Scientist: How does a helical binder grip a surface where proline and leucine lie among acidic and polar side chains? It has to cover the greasy parts without stranding polar groups away from water. Our target is D,D-heptose 1,7-bisphosphate phosphatase from the Parcubacteria group, and our minibinder has 75 residues.

The target reads: MRKGVFLDRDGVINQLVTTDHWFASPYVVEDFHILPGVPEAIKILKNAGFVCVVVTNQPDIARGKFTDGDLRKIHDFMQSQLGLDGVYYCPHDEEHKCPCRKPKPGMILQAAKELEIDLSKSFVVGDRWRDVDMGPLVGCKTVLINTEATKRENKKIKADWKADNLLEAATIIARA

The starting binder reads: QESRRERLRRIIRILRRIQRFLLRLYRAYLGFSDAESRFIKRILSDLMYFIQSLIIRLRRRVRFSASGGDGGDDQ

Predicted starting complex, target first:
Amino acid sequence: MRKGVFLDRDGVINQLVTTDHWFASPYVVEDFHILPGVPEAIKILKNAGFVCVVVTNQPDIARGKFTDGDLRKIHDFMQSQLGLDGVYYCPHDEEHKCPCRKPKPGMILQAAKELEIDLSKSFVVGDRWRDVDMGPLVGCKTVLINTEATKRENKKIKADWKADNLLEAATIIARA
Amino acid sequence: QESRRERLRRIIRILRRIQRFLLRLYRAYLGFSDAESRFIKRILSDLMYFIQSLIIRLRRRVRFSASGGDGGDDQ
Repeated sequence: MRKGVFLDRDGVINQLVTTDHWFASPYVVEDFHILPGVPEAIKILKNAGFVCVVVTNQPDIARGKFTDGDLRKIHDFMQSQLGLDGVYYCPHDEEHKCPCRKPKPGMILQAAKELEIDLSKSFVVGDRWRDVDMGPLVGCKTVLINTEATKRENKKIKADWKADNLLEAATIIARA
Repeated sequence: QESRRERLRRIIRILRRIQRFLLRLYRAYLGFSDAESRFIKRILSDLMYFIQSLIIRLRRRVRFSASGGDGGDDQ
């Protein structure tokens, strides 16, 4: 069984799209901007023997803002730039009561089964409470990335480690 | 003859080179957590993200220059 890192997408991999009142996911590849240091962070994690997996909530699909096809174009681009081992998404809104929408662990559990990941040797990395809360549910260690969204949310989030970006998180994980 | 779009693309390439240089400096401080290292990393990170925001804004200008709807008032 392999060790894994489960990565949030928005705010961890790519720049958040901001509006006057909220942070949103990009709907087209042209708005999908990989953050500085992310390719290097993925290399550090893979060189340390981790399987790198993205797990992302994309409720704007259920809200009719864009489609699964649109998202696939974004994720094809992301994989072409980063060489991730897996990409999982949840297209549901809260009202769907699905098993996959974070903090429910459905995407992590599916990835662990399909990619043969030992969750007890694995990490969850995200910038929101939903990401961190998944960790204890599945026996993963947690790293909180402190982004503009994290600061705005202003929640007390208990994670095993904190970092300012994925490059720092990868360094922590590789040495842990 | 160089267009506005081509000038904007050149500026974006220069900004990316600066960002890659800042990232190299930042990497020299990976794994260090003393106060000086944290301060330098914060400065470098702030600069990298500022440049990222400039790149994003310029790429939007390139996209809208190429749209054929210059100004977006084509009814």

Colleague: Every structure and binding effect we discuss is computed, not measured. Each variant is compared with the template, the best design so far. Swaps are always in the binder, and the residues they touch belong to the target.

Scientist: Take M48->W with R59->L, both in the second helix. M48 rests on target P36, while R59 only grazes H33.

Colleague: The pair comes out far behind in the prediction. No reliable bound arrangement emerges, so there are no new contacts to read. Tryptophan may be too bulky beside P36, but either swap could be responsible.

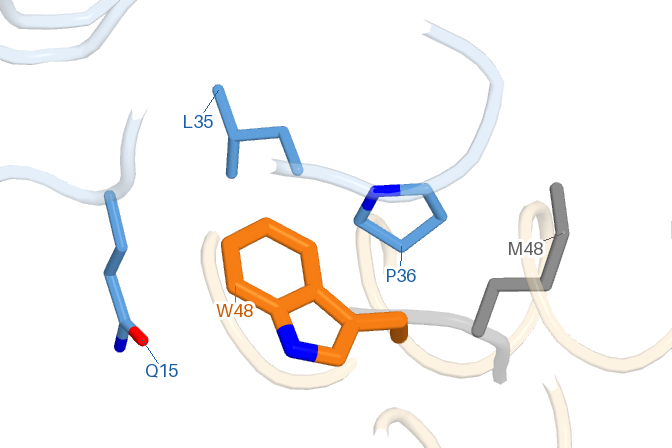
M48->W near target Q15, L35 and P36, with the old side chain gray, the new one orange and target residues blue. These views use one predicted model apiece and draw its polar contacts as dashes; the text goes by what most predictions agree on, which may be fewer bonds.

Scientist: What about S45->N? That second-helix serine just brushes target N165.

Colleague: It is predicted to boost binding, and this variant becomes the template. N45 hydrogen-bonds to N165, probably because the amide reaches farther than serine's hydroxyl. That apparently outweighs binder Y26 losing its hydrogen bond and packing with target E168.

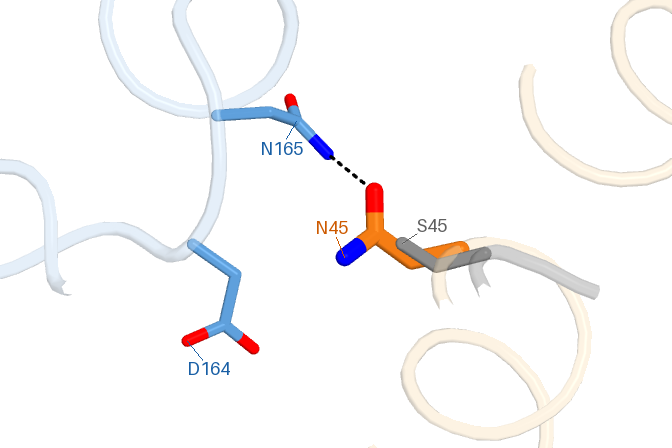
S45->N beside target D164 and N165.

Scientist: Suppose we combine N45->V, Y49->S and Q52->V along that helix. N45 bonds to target N165, Y49 covers L35 and P36, and Q52 touches P36 while hydrogen-bonding to the I34 backbone.

Colleague: That is expected to be a much weaker binder. It sits differently, with V45 on P36, S49 hydrogen-bonding to Q15, and V52 against Q15 and H33. First-helix contacts rearrange too, and binder Y26 loses its bond to N165. Giving up several polar contacts and an aromatic ring together may unseat it.

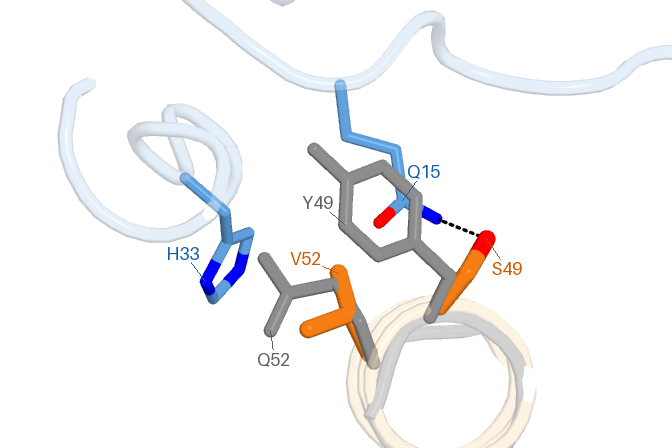
Q52->V and Y49->S near target Q15 and H33, with the old binder laid onto the new pose.

Scientist: And Y49->M with S53->G? The tyrosine lies over target L35 and P36, whereas S53, a turn along, has no lasting partner.

Colleague: This one comes out ahead in the prediction, so both swaps join N45 in the template. M49 lies against L35, and G53 makes no steady contact. Flexible methionine might fit the leucine better than a rigid ring does, but the contacts don't explain the gain or assign the credit.

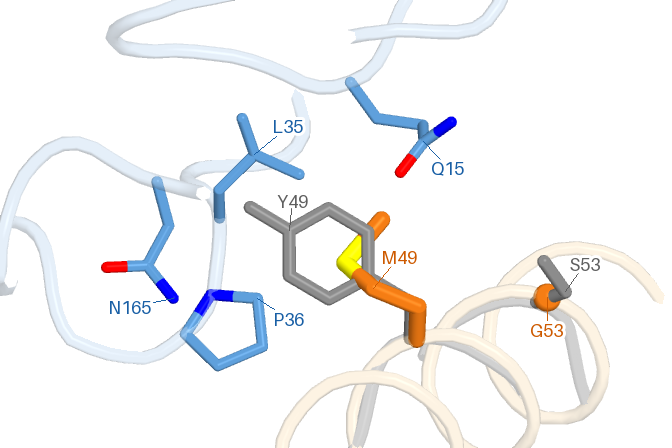
Y49->M and S53->G with target Q15, L35, P36 and N165.

Scientist: How do N45->A and Q52->W fare? The old amides bond to target N165 and the I34 backbone, respectively.

Colleague: The variant is far less likely to bind, by the model, and has no convincing placement. Alanine cannot make the side-chain bond to N165, and tryptophan may crowd the target loop. Either could contribute.

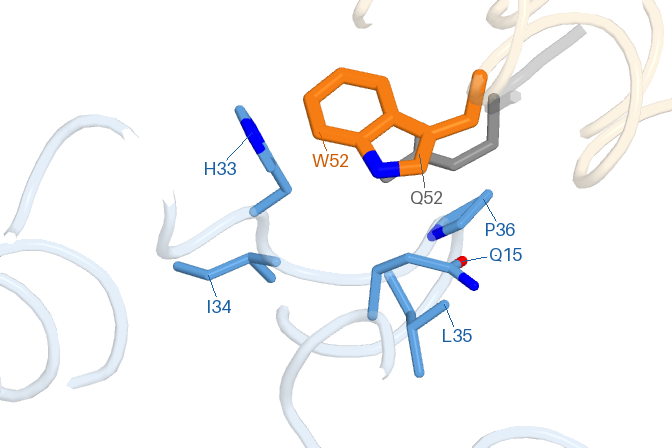
Q52->W, laid onto the earlier design's pose, by target Q15 and H33 through P36.

Scientist: Over in the first helix, Q19 leans on target P36. What does Q19->E do?

Colleague: It is predicted to diminish binding, so the template stays. E19 still touches P36. The shape hardly changes, so I suspect the cost of placing a charge against a nonpolar ring with no bonding partner.

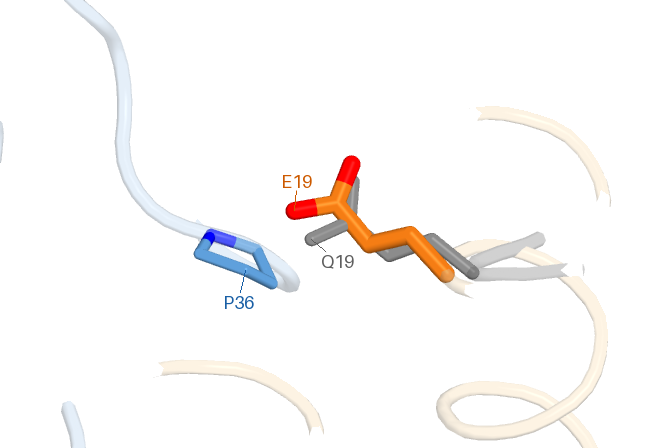
Q19->E next to target P36.

Scientist: Consider R42->K, Q52->K and R63->K in the second helix. R42 forms a salt bridge with target D164, Q52 meets I34 and P36, and R63 pairs with D31 while touching E30.

Colleague: The prediction puts it far behind, without a dependable complex. Lysine keeps arginine's charge but lacks its broad, flat hydrogen-bonding group, and at 52 it may bring charge too near nonpolar atoms. We can't separate those possibilities.

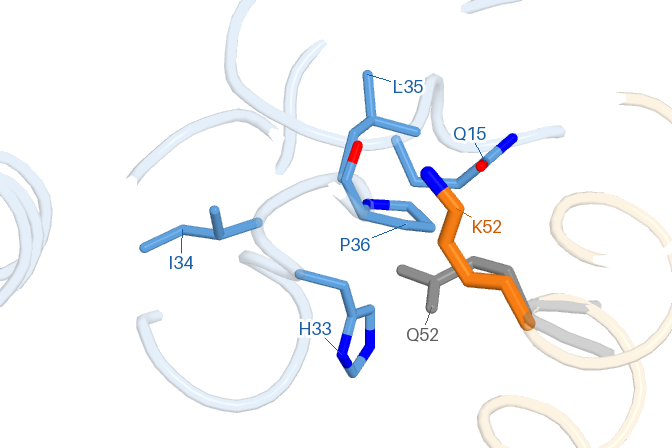
Q52->K, laid onto the earlier design's pose, with target Q15 and H33 through P36.

Scientist: What happens with L30->Y and R60->G? L30, in the first helix, contacts target L167. R60, in the second, skims V17 and D31.

Colleague: Predicted binding diminishes sharply. The binder moves, Y30 settles on T171, G60 has no stable partner, and binder Y26 loses its bond to N165. The larger ring may displace the first helix, or glycine may loosen the second.

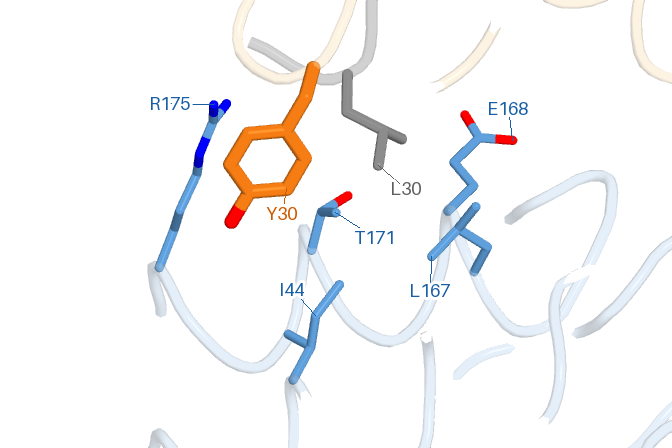
L30->Y among target I44, L167, E168, T171 and R175.

Scientist: Now pair Q19->E with R42->W. Q19 sits on target P36, and R42 bridges to D164.

Colleague: A much weaker binder is expected. E19 stays on P36, but W42 finds no steady contact. The setback is larger than with Q19->E alone, which points to position 42 and plausibly its lost salt bridge.

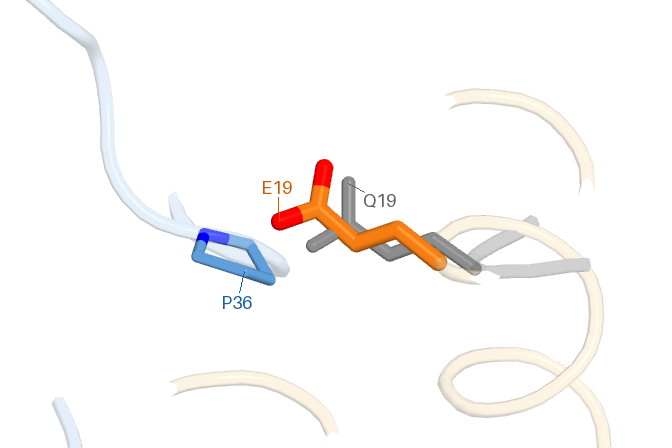
Q19->E and target P36 in the paired variant.

Scientist: And L30->M with M48->A? Those residues make nonpolar contacts with target L167 and P36, respectively.

Colleague: By the model, binding becomes far less likely, and no clear docking position appears. Alanine probably leaves P36 less covered, while methionine may fit L167 less snugly than branched leucine. Neither effect is isolated.

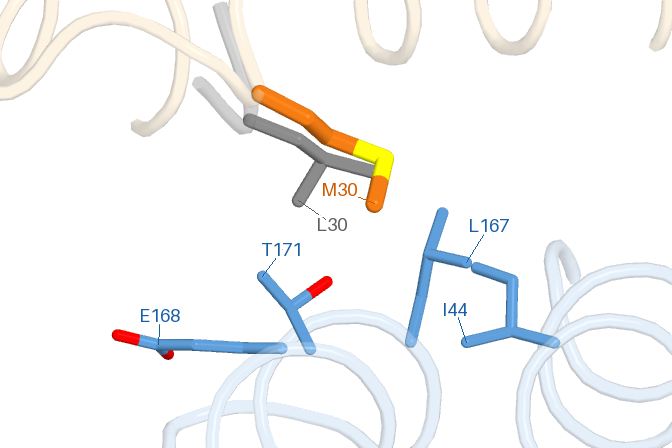
L30->M near target I44, L167, E168 and T171.

Scientist: What of Q19->L with Q52->K? Both glutamines touch target P36, and Q52 also bonds to the I34 backbone.

Colleague: They land far behind in the prediction, with no trustworthy complex to inspect. Both variants carrying K52 fare badly, hinting that lysine suits this spot poorly, though each has other swaps.

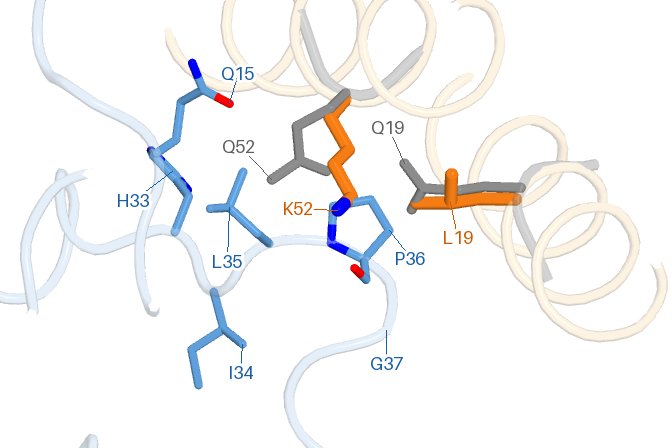
Q52->K and Q19->L, laid onto the earlier design's pose, by target Q15 and H33 through G37.

Scientist: How about R42->N by itself, replacing the arginine that pairs with target D164?

Colleague: That single swap is predicted to diminish binding greatly. N42 hardly reaches D164. Elsewhere, binder L23 gains contact with E40 as binder R27 loses it, and binder L30 and K41 engage E168, the lysine through a salt bridge. Those gains apparently cannot replace a long, positive side chain facing D164.

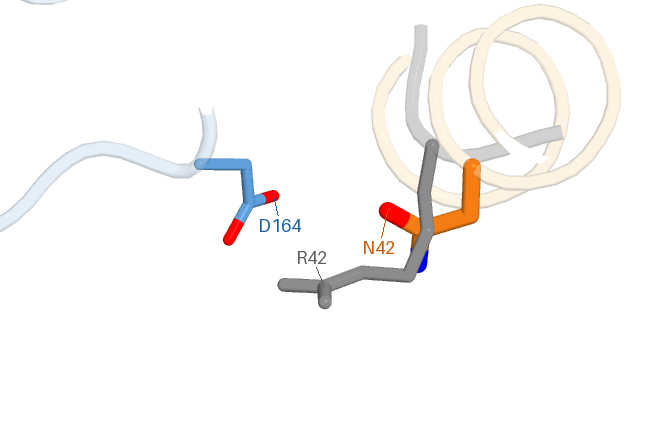
R42->N opposite target D164.

Scientist: Take Q52->V with R63->S. Q52 contacts target I34 and P36, and R63 contacts E30 and D31.

Colleague: This is expected to be a far weaker binder. It shifts on the target, with V52 against Q15, L35 and P36, and S63 without a lasting contact. Losing the D31 salt bridge may hurt, as may putting valine, which cannot hydrogen-bond through its side chain, beside a partly polar loop.

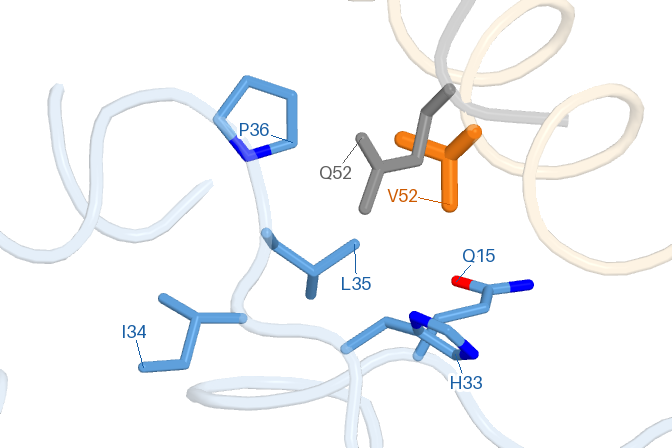
Q52->V with target Q15 and H33 through P36.

Scientist: What about G31->F and M49->N? G31, in a binder loop, grazes target R175, and M49 rests on L35.

Colleague: The variant falls far behind in the prediction. F31 does lie against R175, but N49 scarcely meets L35, and binder R63 comes off E30. A short polar amide is probably a poor partner for leucine, though the loop might also miss glycine's flexibility.

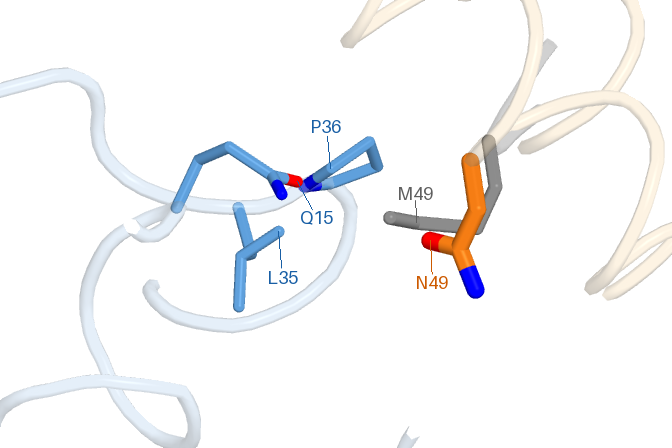
M49->N near target Q15, L35 and P36.

Scientist: And Q19->Y alone, where the glutamine touches target P36?

Colleague: It is much less likely to bind, by the model, which cannot settle on a placement. The ring may simply be too large for the space beside P36.

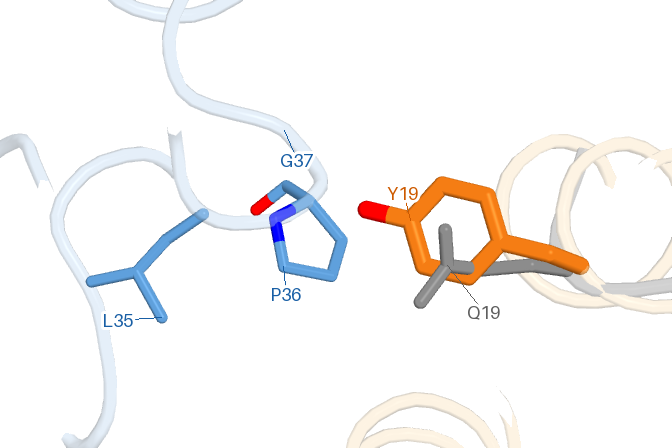
Q19->Y, laid onto the earlier design's pose, beside target L35, P36 and G37.

Scientist: Consider E2->R, Q19->E and Q52->S. E2, early in the first helix, has no steady partner. Both glutamines touch target P36, and Q52 bonds to the I34 backbone.

Colleague: Together they are predicted to boost binding, and all three enter the template. R2 makes no steady contact, E19 keeps P36 and hydrogen-bonds to H33, and S52 touches Q15. Binder L23 gains P36, while binder N45 adds packing on D164 and a bond to its backbone. Since Q19->E alone is unfavorable, context matters. Perhaps the small serine lets the helices settle where glutamate finds a partner, although R2 could contribute too.

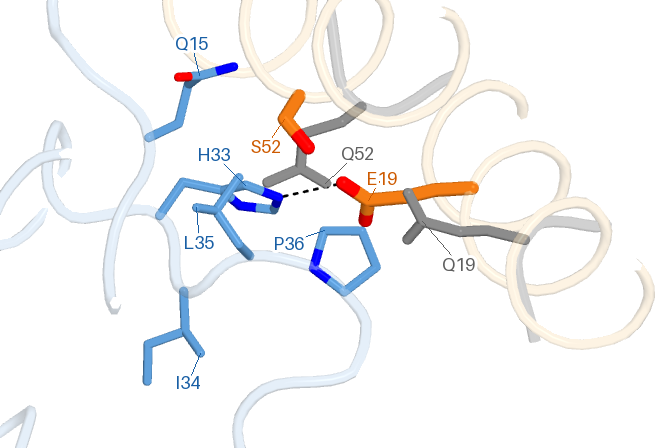
Q52->S and Q19->E with target Q15 and H33 through P36.

Scientist: Which design is best overall?

Colleague: That one, which is expected to be a much stronger binder than the starting design and has a confidently predicted interface. It carries E2->R, Q19->E, S45->N, Y49->M, Q52->S and S53->G.

Its sequence is: QRSRRERLRRIIRILRRIERFLLRLYRAYLGFSDAESRFIKRILNDLMMFISGLIIRLRRRVRFSASGGDGGDDQ

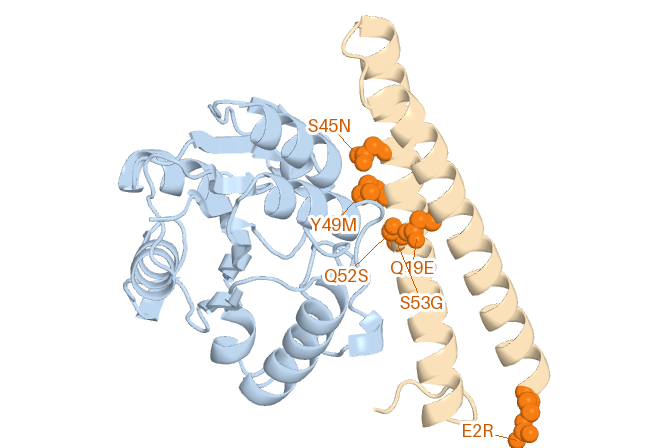
The whole final complex, with the target pale blue, the binder pale orange and side chains that differ from the start as orange spheres.

Scientist: So what does this target want from a binder?

Colleague: The predictions favor a nonpolar center, with binder L23, M48 and M49 covering the target's L35 to G37 stretch, and binder Y26 and L30 against L167. Around it they favor hydrogen bonds, from binder N45 and Y26 to N165, and from binder E19 and R59 to H33. Arginines meet the target's acids, R27 at E40 and both R60 and R63 at D31. Arginine also looks worth keeping at 42, although its D164 bridge is not among the final contacts.

They disfavor tyrosine at 19, and glutamate there without a partner. Variants with tryptophan or alanine at 48, short polar residues at 49, or valine, lysine or tryptophan at 52 also fare poorly, though always alongside other swaps. At 52 the predictions favor a neutral polar side chain, and the bond to the I34 backbone appears dispensable when other contacts form.